The target was a type II toxin-antitoxin system HicA family toxin from a Chloroflexota bacterium.

Target sequence: MTLRSRYQRTLERIFARPTASDIRWAEVISLMRALDVEISEGSGSRVRFRRDTISAIVHRRHPRPVLSQPAVRTVANFFNDIGVSP

Starting nanobody, numbered sequentially along the chain: QVKLQQSGGGLVQPGGSLRLSCAASESMLLVIVAGWYRQAPGNQRELVATITGNGRTTYADSVKGRFTISRDNAKNTVYLQMNNLEPGDTAVYYCNLKKLVDPEGLVDYWGQGTQVTVSS

A model of the two together, with the target as the first chain:
Amino acid sequence: MTLRSRYQRTLERIFARPTASDIRWAEVISLMRALDVEISEGSGSRVRFRRDTISAIVHRRHPRPVLSQPAVRTVANFFNDIGVSP
Amino acid sequence: QVKLQQSGGGLVQPGGSLRLSCAASESMLLVIVAGWYRQAPGNQRELVATITGNGRTTYADSVKGRFTISRDNAKNTVYLQMNNLEPGDTAVYYCNLKKLVDPEGLVDYWGQGTQVTVSS
Repeated sequence: MTLRSRYQRTLERIFARPTASDIRWAEVISLMRALDVEISEGSGSRVRFRRDTISAIVHRRHPRPVLSQPAVRTVANFFNDIGVSP
Repeated sequence: QVKLQQSGGGLVQPGGSLRLSCAASESMLLVIVAGWYRQAPGNQRELVATITGNGRTTYADSVKGRFTISRDNAKNTVYLQMNNLEPGDTAVYYCNLKKLVDPEGLVDYWGQGTQVTVSS
């Protein structure tokens, strides 16, 4: 009751306004896996998230450990499309 | 551990209506999908309806236009409104919640089942 789960905290930060700039790729990947989202890497910097018939592609820029703000917005839209919200 | 308590079933004549309820013992927070399933004797359990955390719904073809799923997060309850019932709707109805749980991930919780019987 006093502490929210790490998944809830990550999800809330993904939907936060203004768009967060400090969300780590590891946090997003952990949340995606917990939600049974398929994660695949394409050529270059592309990472694809897919659940059922819905997918999204974001760019992962190494060695940066955090998502760009456009990537955060893309992930938020993906969650909306699959019906997941904070 | 989430417990689900179902209510609202029973015997009804063809063309009648029933409203099924499924009350969760804990918060509906991080319940990403709730659903209703049914199983008639000798058949496999089949999906009837789902509702996501943000209200997106799906329905089996056999119930579209007659059944409506809804959720009331403040009351930790999922509903199935069943209208214009037919004998083919006779089954045990089960509610299901898919909840994201730390550290397990997505965990399914099932209600005990509610008998719905449609007969003259």

Every structure and binding outcome described here comes from computational prediction rather than measurement.

## Mutant 1: N54D

The swap N54D was predicted to weaken binding greatly. In CDR2 of the starting design, N54 donated a hydrogen bond to the backbone of target N80, lay against target G83 and shared a backbone-to-backbone hydrogen bond with it. The mutant could not be placed reliably. Aspartate resembles asparagine in shape but lacks its donor group, so it probably left a negative charge facing a backbone carbonyl.

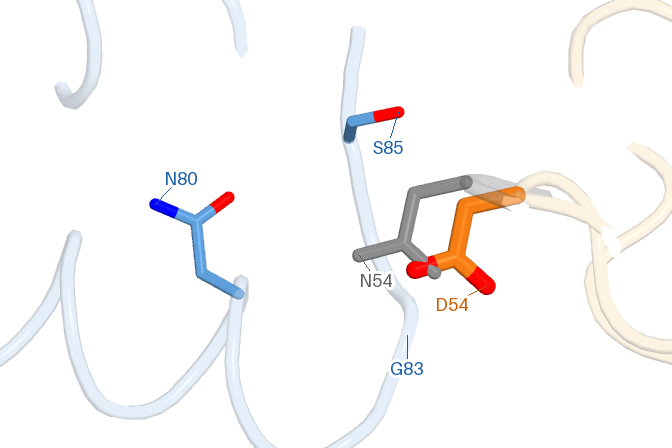
N54D near target N80, G83 and S85, with the old side chain in gray, the new one in orange and target residues in blue. Only one of the repeated predictions is pictured each time, with dashes for its possible hydrogen bonds; the text follows the consensus of the predictions, so the two can differ.

## Mutant 2: N54Y

With N54Y, the modelled interaction also got much weaker, and no dependable binding arrangement emerged. Tyrosine can donate a hydrogen bond, but from the far end of a bulky ring. That likely suited it poorly to a place where a short amide had reached target N80 while fitting against G83.

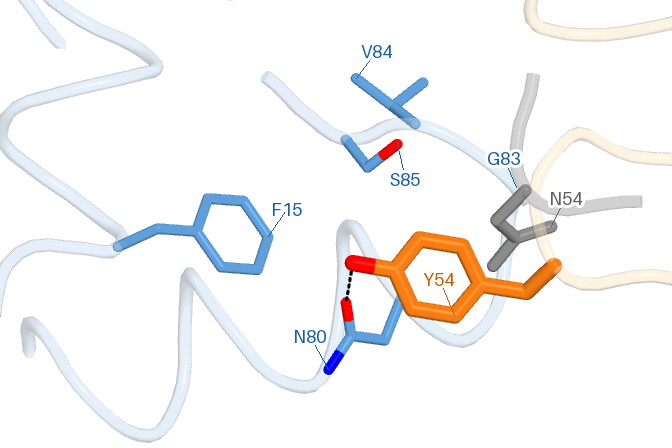
N54Y with target F15, N80, G83, V84 and S85.

## Mutant 3: L29Q/R56K

Predicted affinity rose with L29Q/R56K. In CDR1, Q29 rested against target Q8 as leucine had, now offering a polar side chain to a polar neighbour. In CDR2, R56 had touched target D81 and hydrogen-bonded to its backbone; K56 lost that bond but contacted both D81 and G83. These contacts did not clearly explain the gain, and neither swap could be credited alone. Both were carried forward in the new parent.

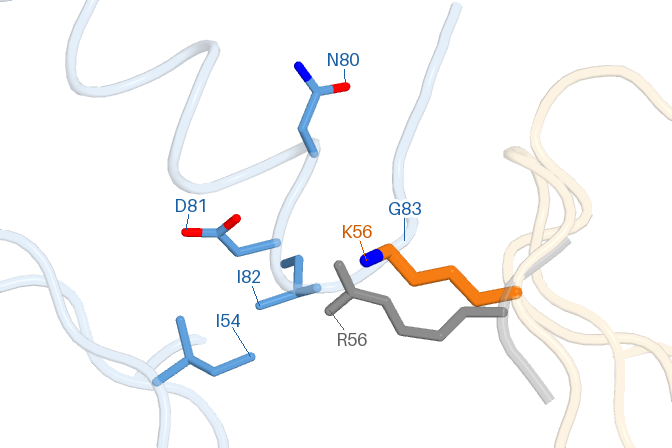
R56K beside target N80, D81, I82 and G83.

## Mutant 4: N54L/L100V

The N54L/L100V mutant was predicted to bind far worse than the parent and had no trustworthy placement. Leucine at 54 could not supply the side-chain hydrogen bond to target N80. In CDR3, L100 had nestled against target Y7, A34 and L35, a largely hydrophobic patch that the shorter valine may have struggled to reach. Either change could have been responsible.

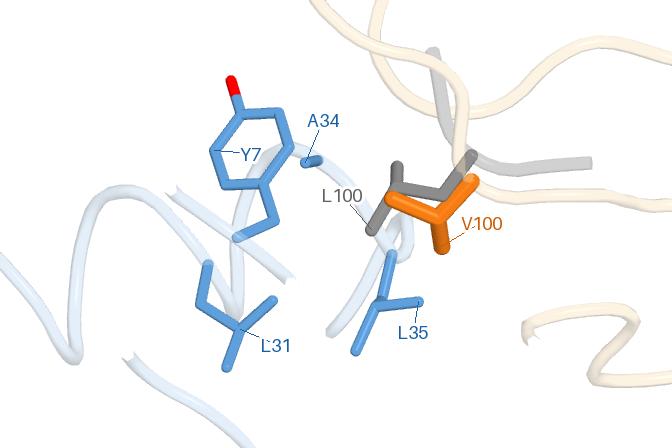
L100V with target Y7, L31, A34 and L35.

## Mutant 5: N54T/L106N

Pairing N54T with L106N made predicted affinity fall sharply, leaving the binding arrangement uncertain. Threonine is polar, but shorter than asparagine, and may not have reached the backbone of target N80. In CDR3, L106 had lain against target L35 and D36, and asparagine would be a poor partner for the hydrophobic L35. The two effects could not be separated.

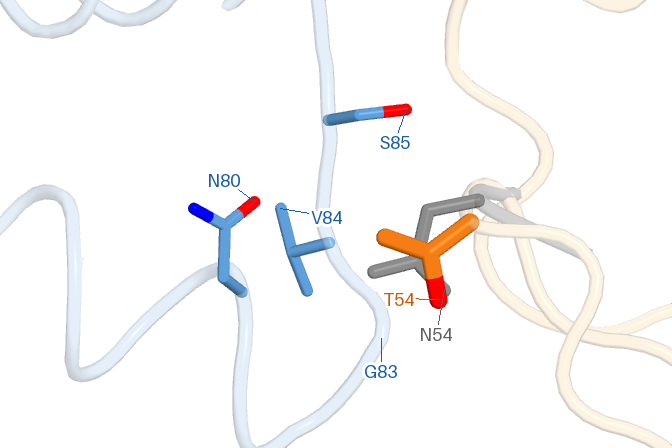
N54T laid onto the parent's pose, near target N80, G83, V84 and S85.

## Mutant 6: L100F/D102L

The CDR3 swaps L100F/D102L were predicted to weaken binding severely. The parent's D102 had contacted target R6 and Y7 and formed a salt bridge with R6, whereas leucine offers arginine no polar partner. Phenylalanine at 100 stayed hydrophobic but may have been too broad for the space by target Y7, A34 and L35. With no credible model of the complex, both explanations remained guesses.

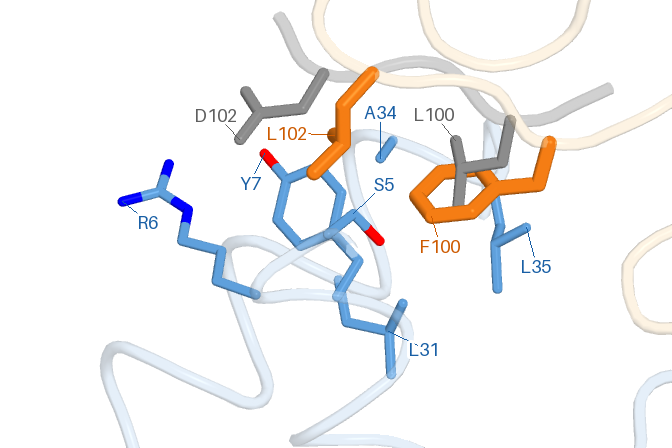
L100F/D102L with target S5, R6, Y7, L31, A34 and L35.

## Mutant 7: K56N/D102S

K56N/D102S was predicted to bind more weakly than the parent. N56 only grazed target N80, where lysine had contacted D81 and G83. S102 still met target Y7 but lost both the salt bridge and the contact with R6. The binder's N54 also lost its backbone-to-backbone hydrogen bond with target G83. Shortening the two side chains plausibly left too little contact at these sites.

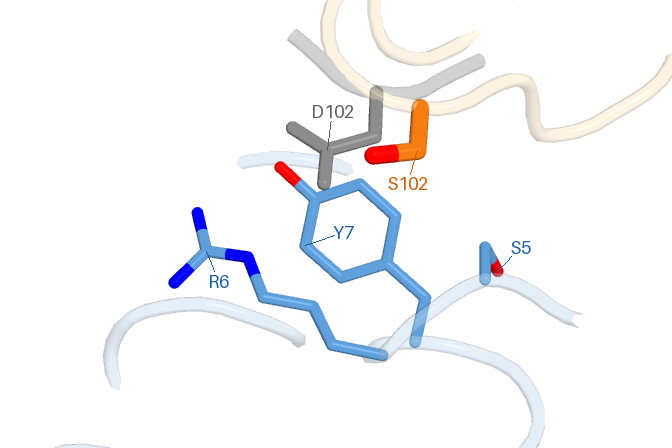
D102S beside target S5, R6 and Y7.

## Mutant 8: T52V/D102Y

T52V/D102Y left predicted affinity about unchanged. In CDR2, V52 sat against target G83 as threonine had. Y102 traded the salt bridge for a hydrogen bond to target R6 and kept contact with R6 and Y7. Elsewhere, the binder's P103 gained a hydrogen bond from its backbone to target Y7, and L106 gained a backbone-to-backbone bond with target A34, while N54 lost its equivalent with G83. Gains and losses may have cancelled, and the parent was retained.

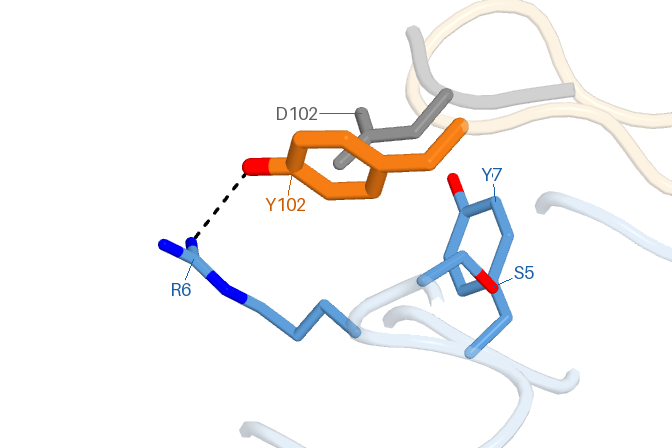
D102Y beside target S5, R6 and Y7.

## Mutant 9: I32L

The modelled interaction got weaker with I32L. This CDR1 position contacted target L35 and V84 before and after the swap, and the binder's K56 even gained hydrogen bonds to the backbones of target N80 and D81, so the contacts did not explain the decline. Isoleucine branches closer to the backbone than leucine does, and that shape may have fitted the hydrophobic pair more snugly.

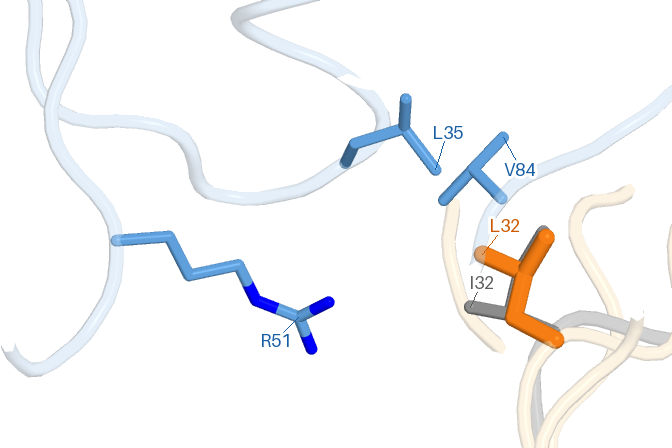
I32L with target L35, R51 and V84.

## Mutant 10: L100M/L106V

For L100M/L106V, predicted affinity fell steeply, and the nanobody had no reliable position on the target. Both parent leucines had touched target L35, with L100 also meeting Y7 and A34, and L106 meeting D36. Methionine is more flexible and valine shorter, though both are nonpolar. Shape therefore seemed to matter at one or both positions.

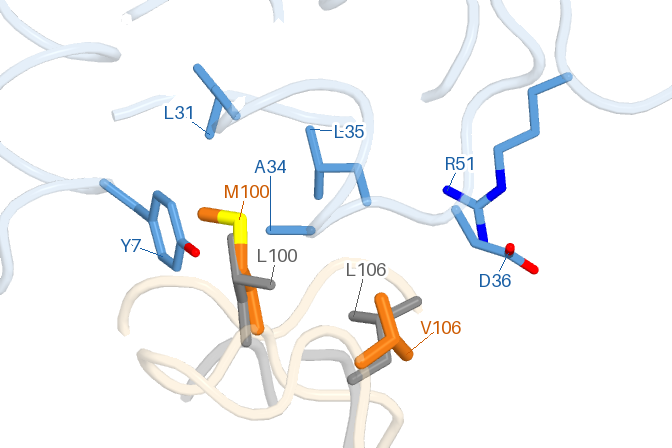
L100M/L106V with target Y7, L31, A34, L35, D36 and R51.

## Mutant 11: L30V

The single swap L30V was predicted to make binding much worse. L30, in CDR1, had leaned on target Q8, and the valine mutant yielded no convincing complex. A shorter, beta-branched side chain might have lost that contact or altered the loop, but so modest a contact did not readily account for so large an effect.

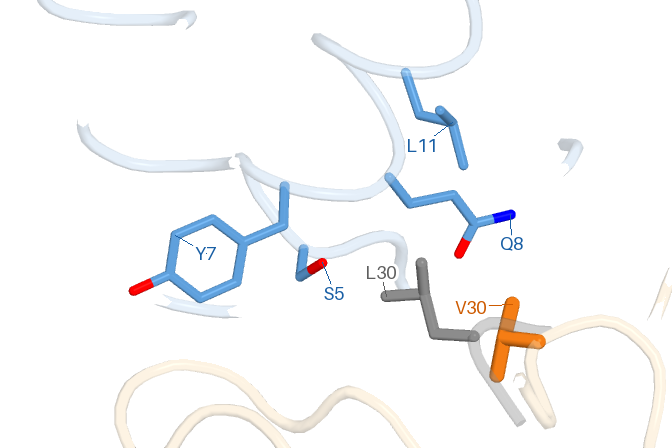
L30V near target S5, Y7, Q8 and L11.

## Mutant 12: K56Q/L106W

K56Q/L106W was predicted to bind far more weakly, with its placement unresolved. Glutamine removed the positive charge that K56 had held near target D81. Tryptophan put a large double ring where L106 had fitted against target L35 and D36. Crowding was a plausible cause, although the swap at 56 could also have contributed.

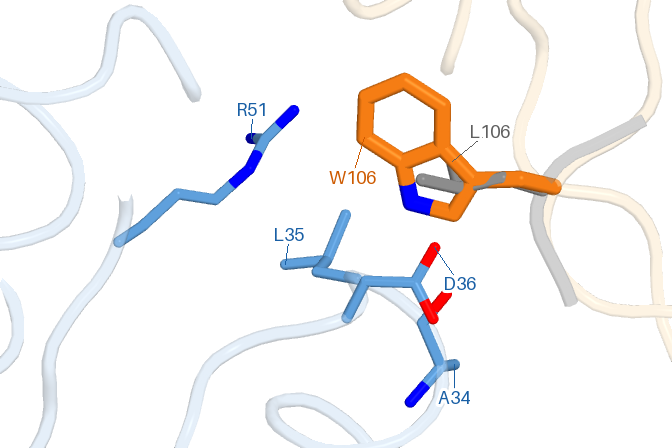
L106W with target A34, L35, D36 and R51.

## Mutant 13: M28L/T52I

With M28L/T52I, the modelled interaction got stronger. Position 28, in CDR1, made no consistent target contact as either residue. I52 lay against target G83, as threonine had; glycine has no side chain, so a larger nonpolar neighbour may have covered its exposed backbone better. The binder's D102 gained a hydrogen bond to the backbone of target R6, while N54 lost its backbone-to-backbone bond with G83. Neither swap was tested alone, and both passed into the new parent.

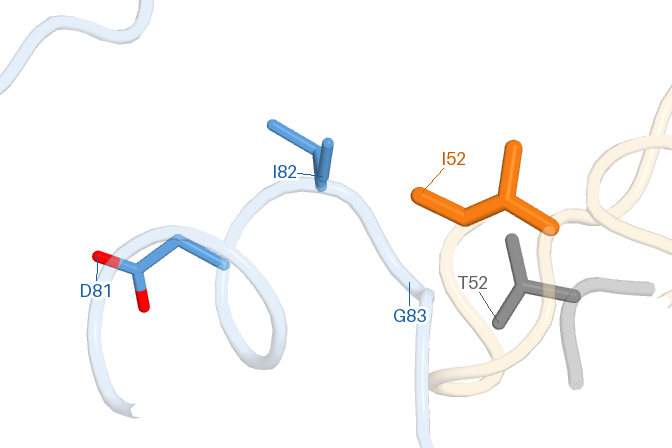
T52I beside target D81, I82 and G83.

## Mutant 14: Q29S/I32L

Q29S/I32L brought a large fall in predicted affinity. In this parent, Q29 rested on target P86, whereas serine only brushed Q8, S85 and P86. L32 lost isoleucine's firm contact with target L35 and V84, making just glancing contact with R51, I82 and V84. CDR1 appeared to have loosened at both points, consistent with the earlier predicted cost of I32L alone.

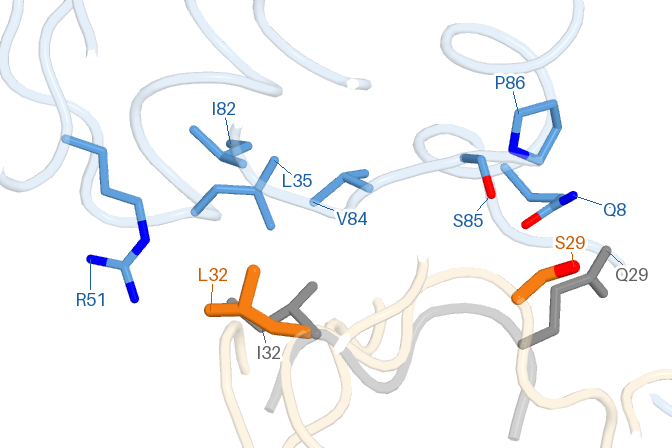
Q29S/I32L with target Q8, L35, R51, I82, V84, S85 and P86.

## Mutant 15: I32L/N54Y

The combination I32L/N54Y was predicted to bind much worse, and no reliable complex was obtained. The parent's I32 contacted target L35 and V84, while its N54 hydrogen-bonded to the backbones of target N80 and D81 and touched G83. Each swap had been unfavourable alone, and nothing suggested that either compensated for the other.

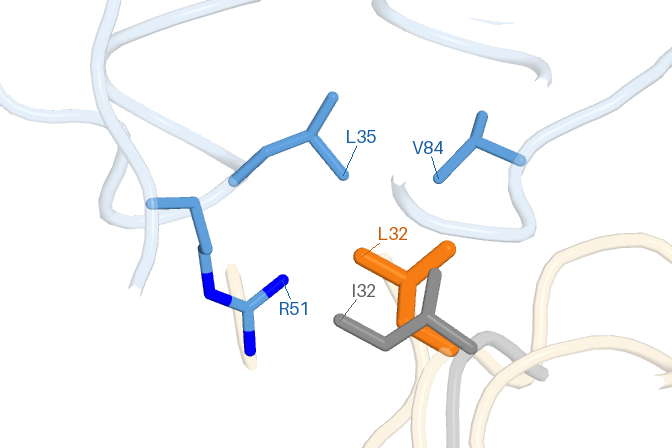
I32L with target L35, R51 and V84.

## Mutant 16: N54F

N54F was predicted to weaken binding drastically, again without a dependable placement. A phenylalanine side chain cannot donate the hydrogen bonds that asparagine had made to the backbones of target N80 and D81. Together with the aspartate and tyrosine results, this suggested that the site needed both a compact shape and a well-placed donor.

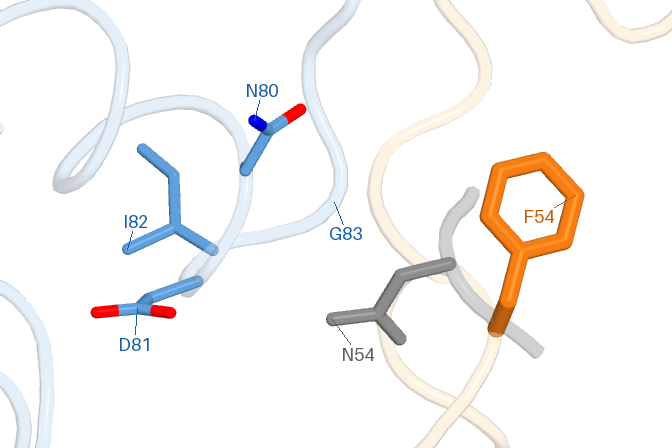
N54F beside target N80, D81, I82 and G83.

## Mutant 17: D102Y

The D102Y mutant was predicted to bind more tightly than the parent. Aspartate had contacted target S5, R6 and Y7, with a salt bridge to R6 and a hydrogen bond to its backbone. Tyrosine contacted R6 and Y7 and hydrogen-bonded to R6, while the backbone of the binder's P103 gained a hydrogen bond to Y7. A broad ring with a polar tip apparently more than repaid the lost charge.

The same swap had made no clear difference alongside T52V in an earlier parent, so its benefit may have depended on context. This time it was carried forward.

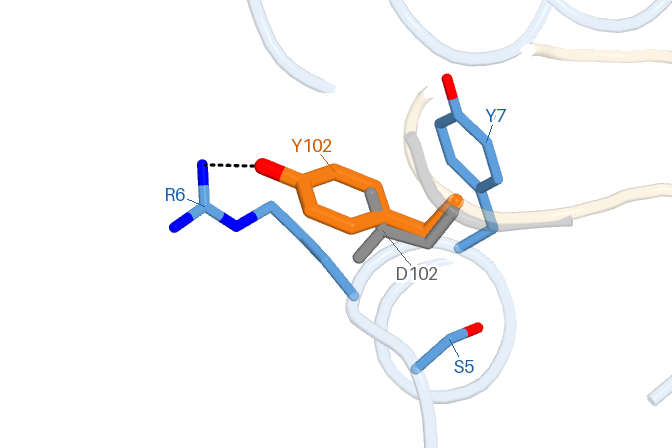
D102Y with target S5, R6 and Y7.

## Mutant 18: Q29S/L106T

The modelled interaction got far weaker with Q29S/L106T. Position 29 only skimmed target Q8 and P86, before and after. T106 kept the parent's backbone-to-backbone hydrogen bond with target A34 and added another bond to that residue's backbone, but lost leucine's contact with L35. The extra bond may have been a poor exchange for hydrophobic contact, though Q29S could not be ruled out.

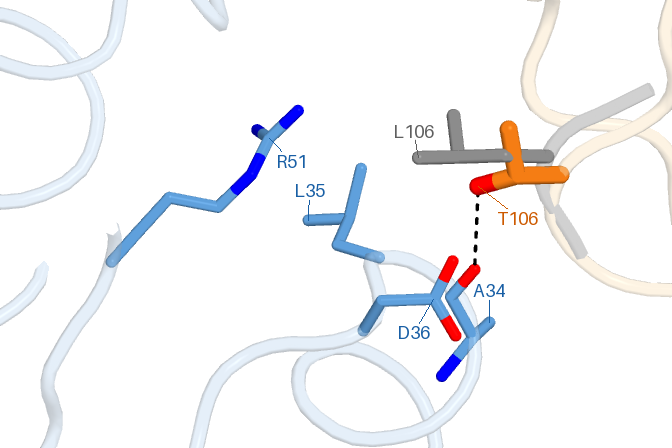
L106T with target A34, L35, D36 and R51.

## Mutant 19: V101I/P103W

Predicted affinity fell heavily with V101I/P103W, and the binding arrangement became uncertain. In the parent's CDR3, V101 had made only faint contact with target Y7, while the backbone of P103 hydrogen-bonded to it. Proline restricts backbone motion, so replacing it with tryptophan may have disturbed the loop's shape. The added bulk at 101 could also have played a part.

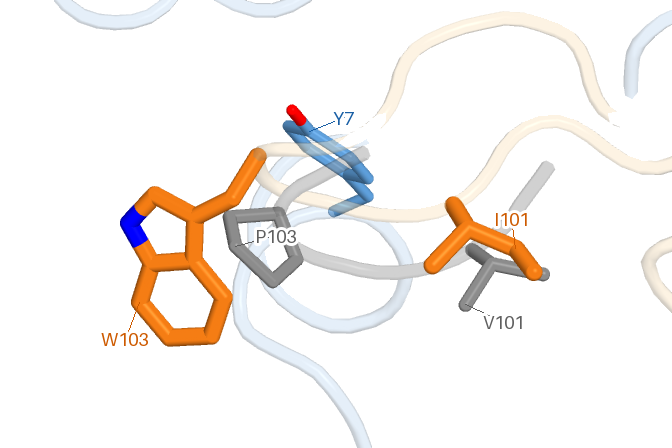
V101I/P103W laid onto the parent's pose, beside target Y7.

## The final design and what the target favored

Mutant 17 was the best design overall, carrying M28L/L29Q/T52I/R56K/D102Y. It was predicted to bind far better than the starting nanobody, and its interface was modelled with confidence.

Final sequence: QVKLQQSGGGLVQPGGSLRLSCAASESLQLVIVAGWYRQAPGNQRELVATIIGNGKTTYADSVKGRFTISRDNAKNTVYLQMNNLEPGDTAVYYCNLKKLVYPEGLVDYWGQGTQVTVSS

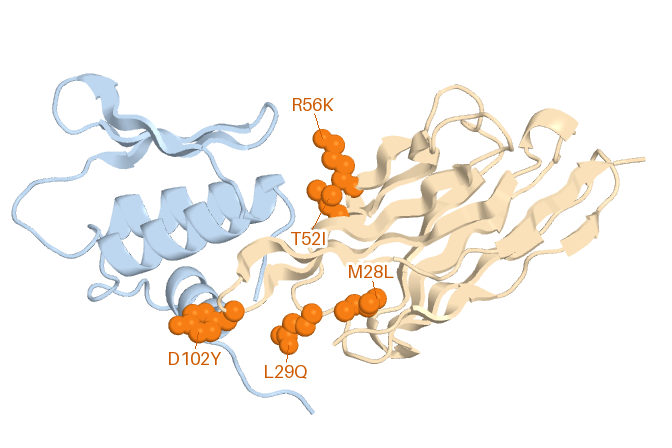
The whole final complex, with the target in pale blue, the binder in pale orange and side chains that differ from the start as orange spheres.

The predictions favored closely fitted aliphatic side chains around target L35. The binder's I32 met L35 and V84, L100 met Y7, A34 and L35, and L106 touched L35 while pairing its backbone with that of A34. Nearby, L30 was preferred to valine against target Q8.

Along the target loop containing G83, they favored a compact arrangement in CDR2: I52 against G83, G53 bonded to it backbone to backbone, and the N54 amide donating to the backbone of N80. At target R6 and Y7, they favored the ring and hydroxyl of Y102 over a salt bridge, at least in the final background, with P103 contributing a backbone hydrogen bond. L28, Q29 and K56 made no firm final contacts and, like I52, arrived in pairs, so their individual value remained unknown.

The clearest swaps to avoid in these predictions were an acid or aromatic ring at 54, valine at 30 and leucine at 32. Every mutant that replaced L100, P103 or L106 was also predicted to bind far worse, although each carried a second swap. Overall, the predictions favored preserving the shape of the hydrophobic contacts and the hydrogen bonds to the target's backbone, since even chemically similar replacements could be costly.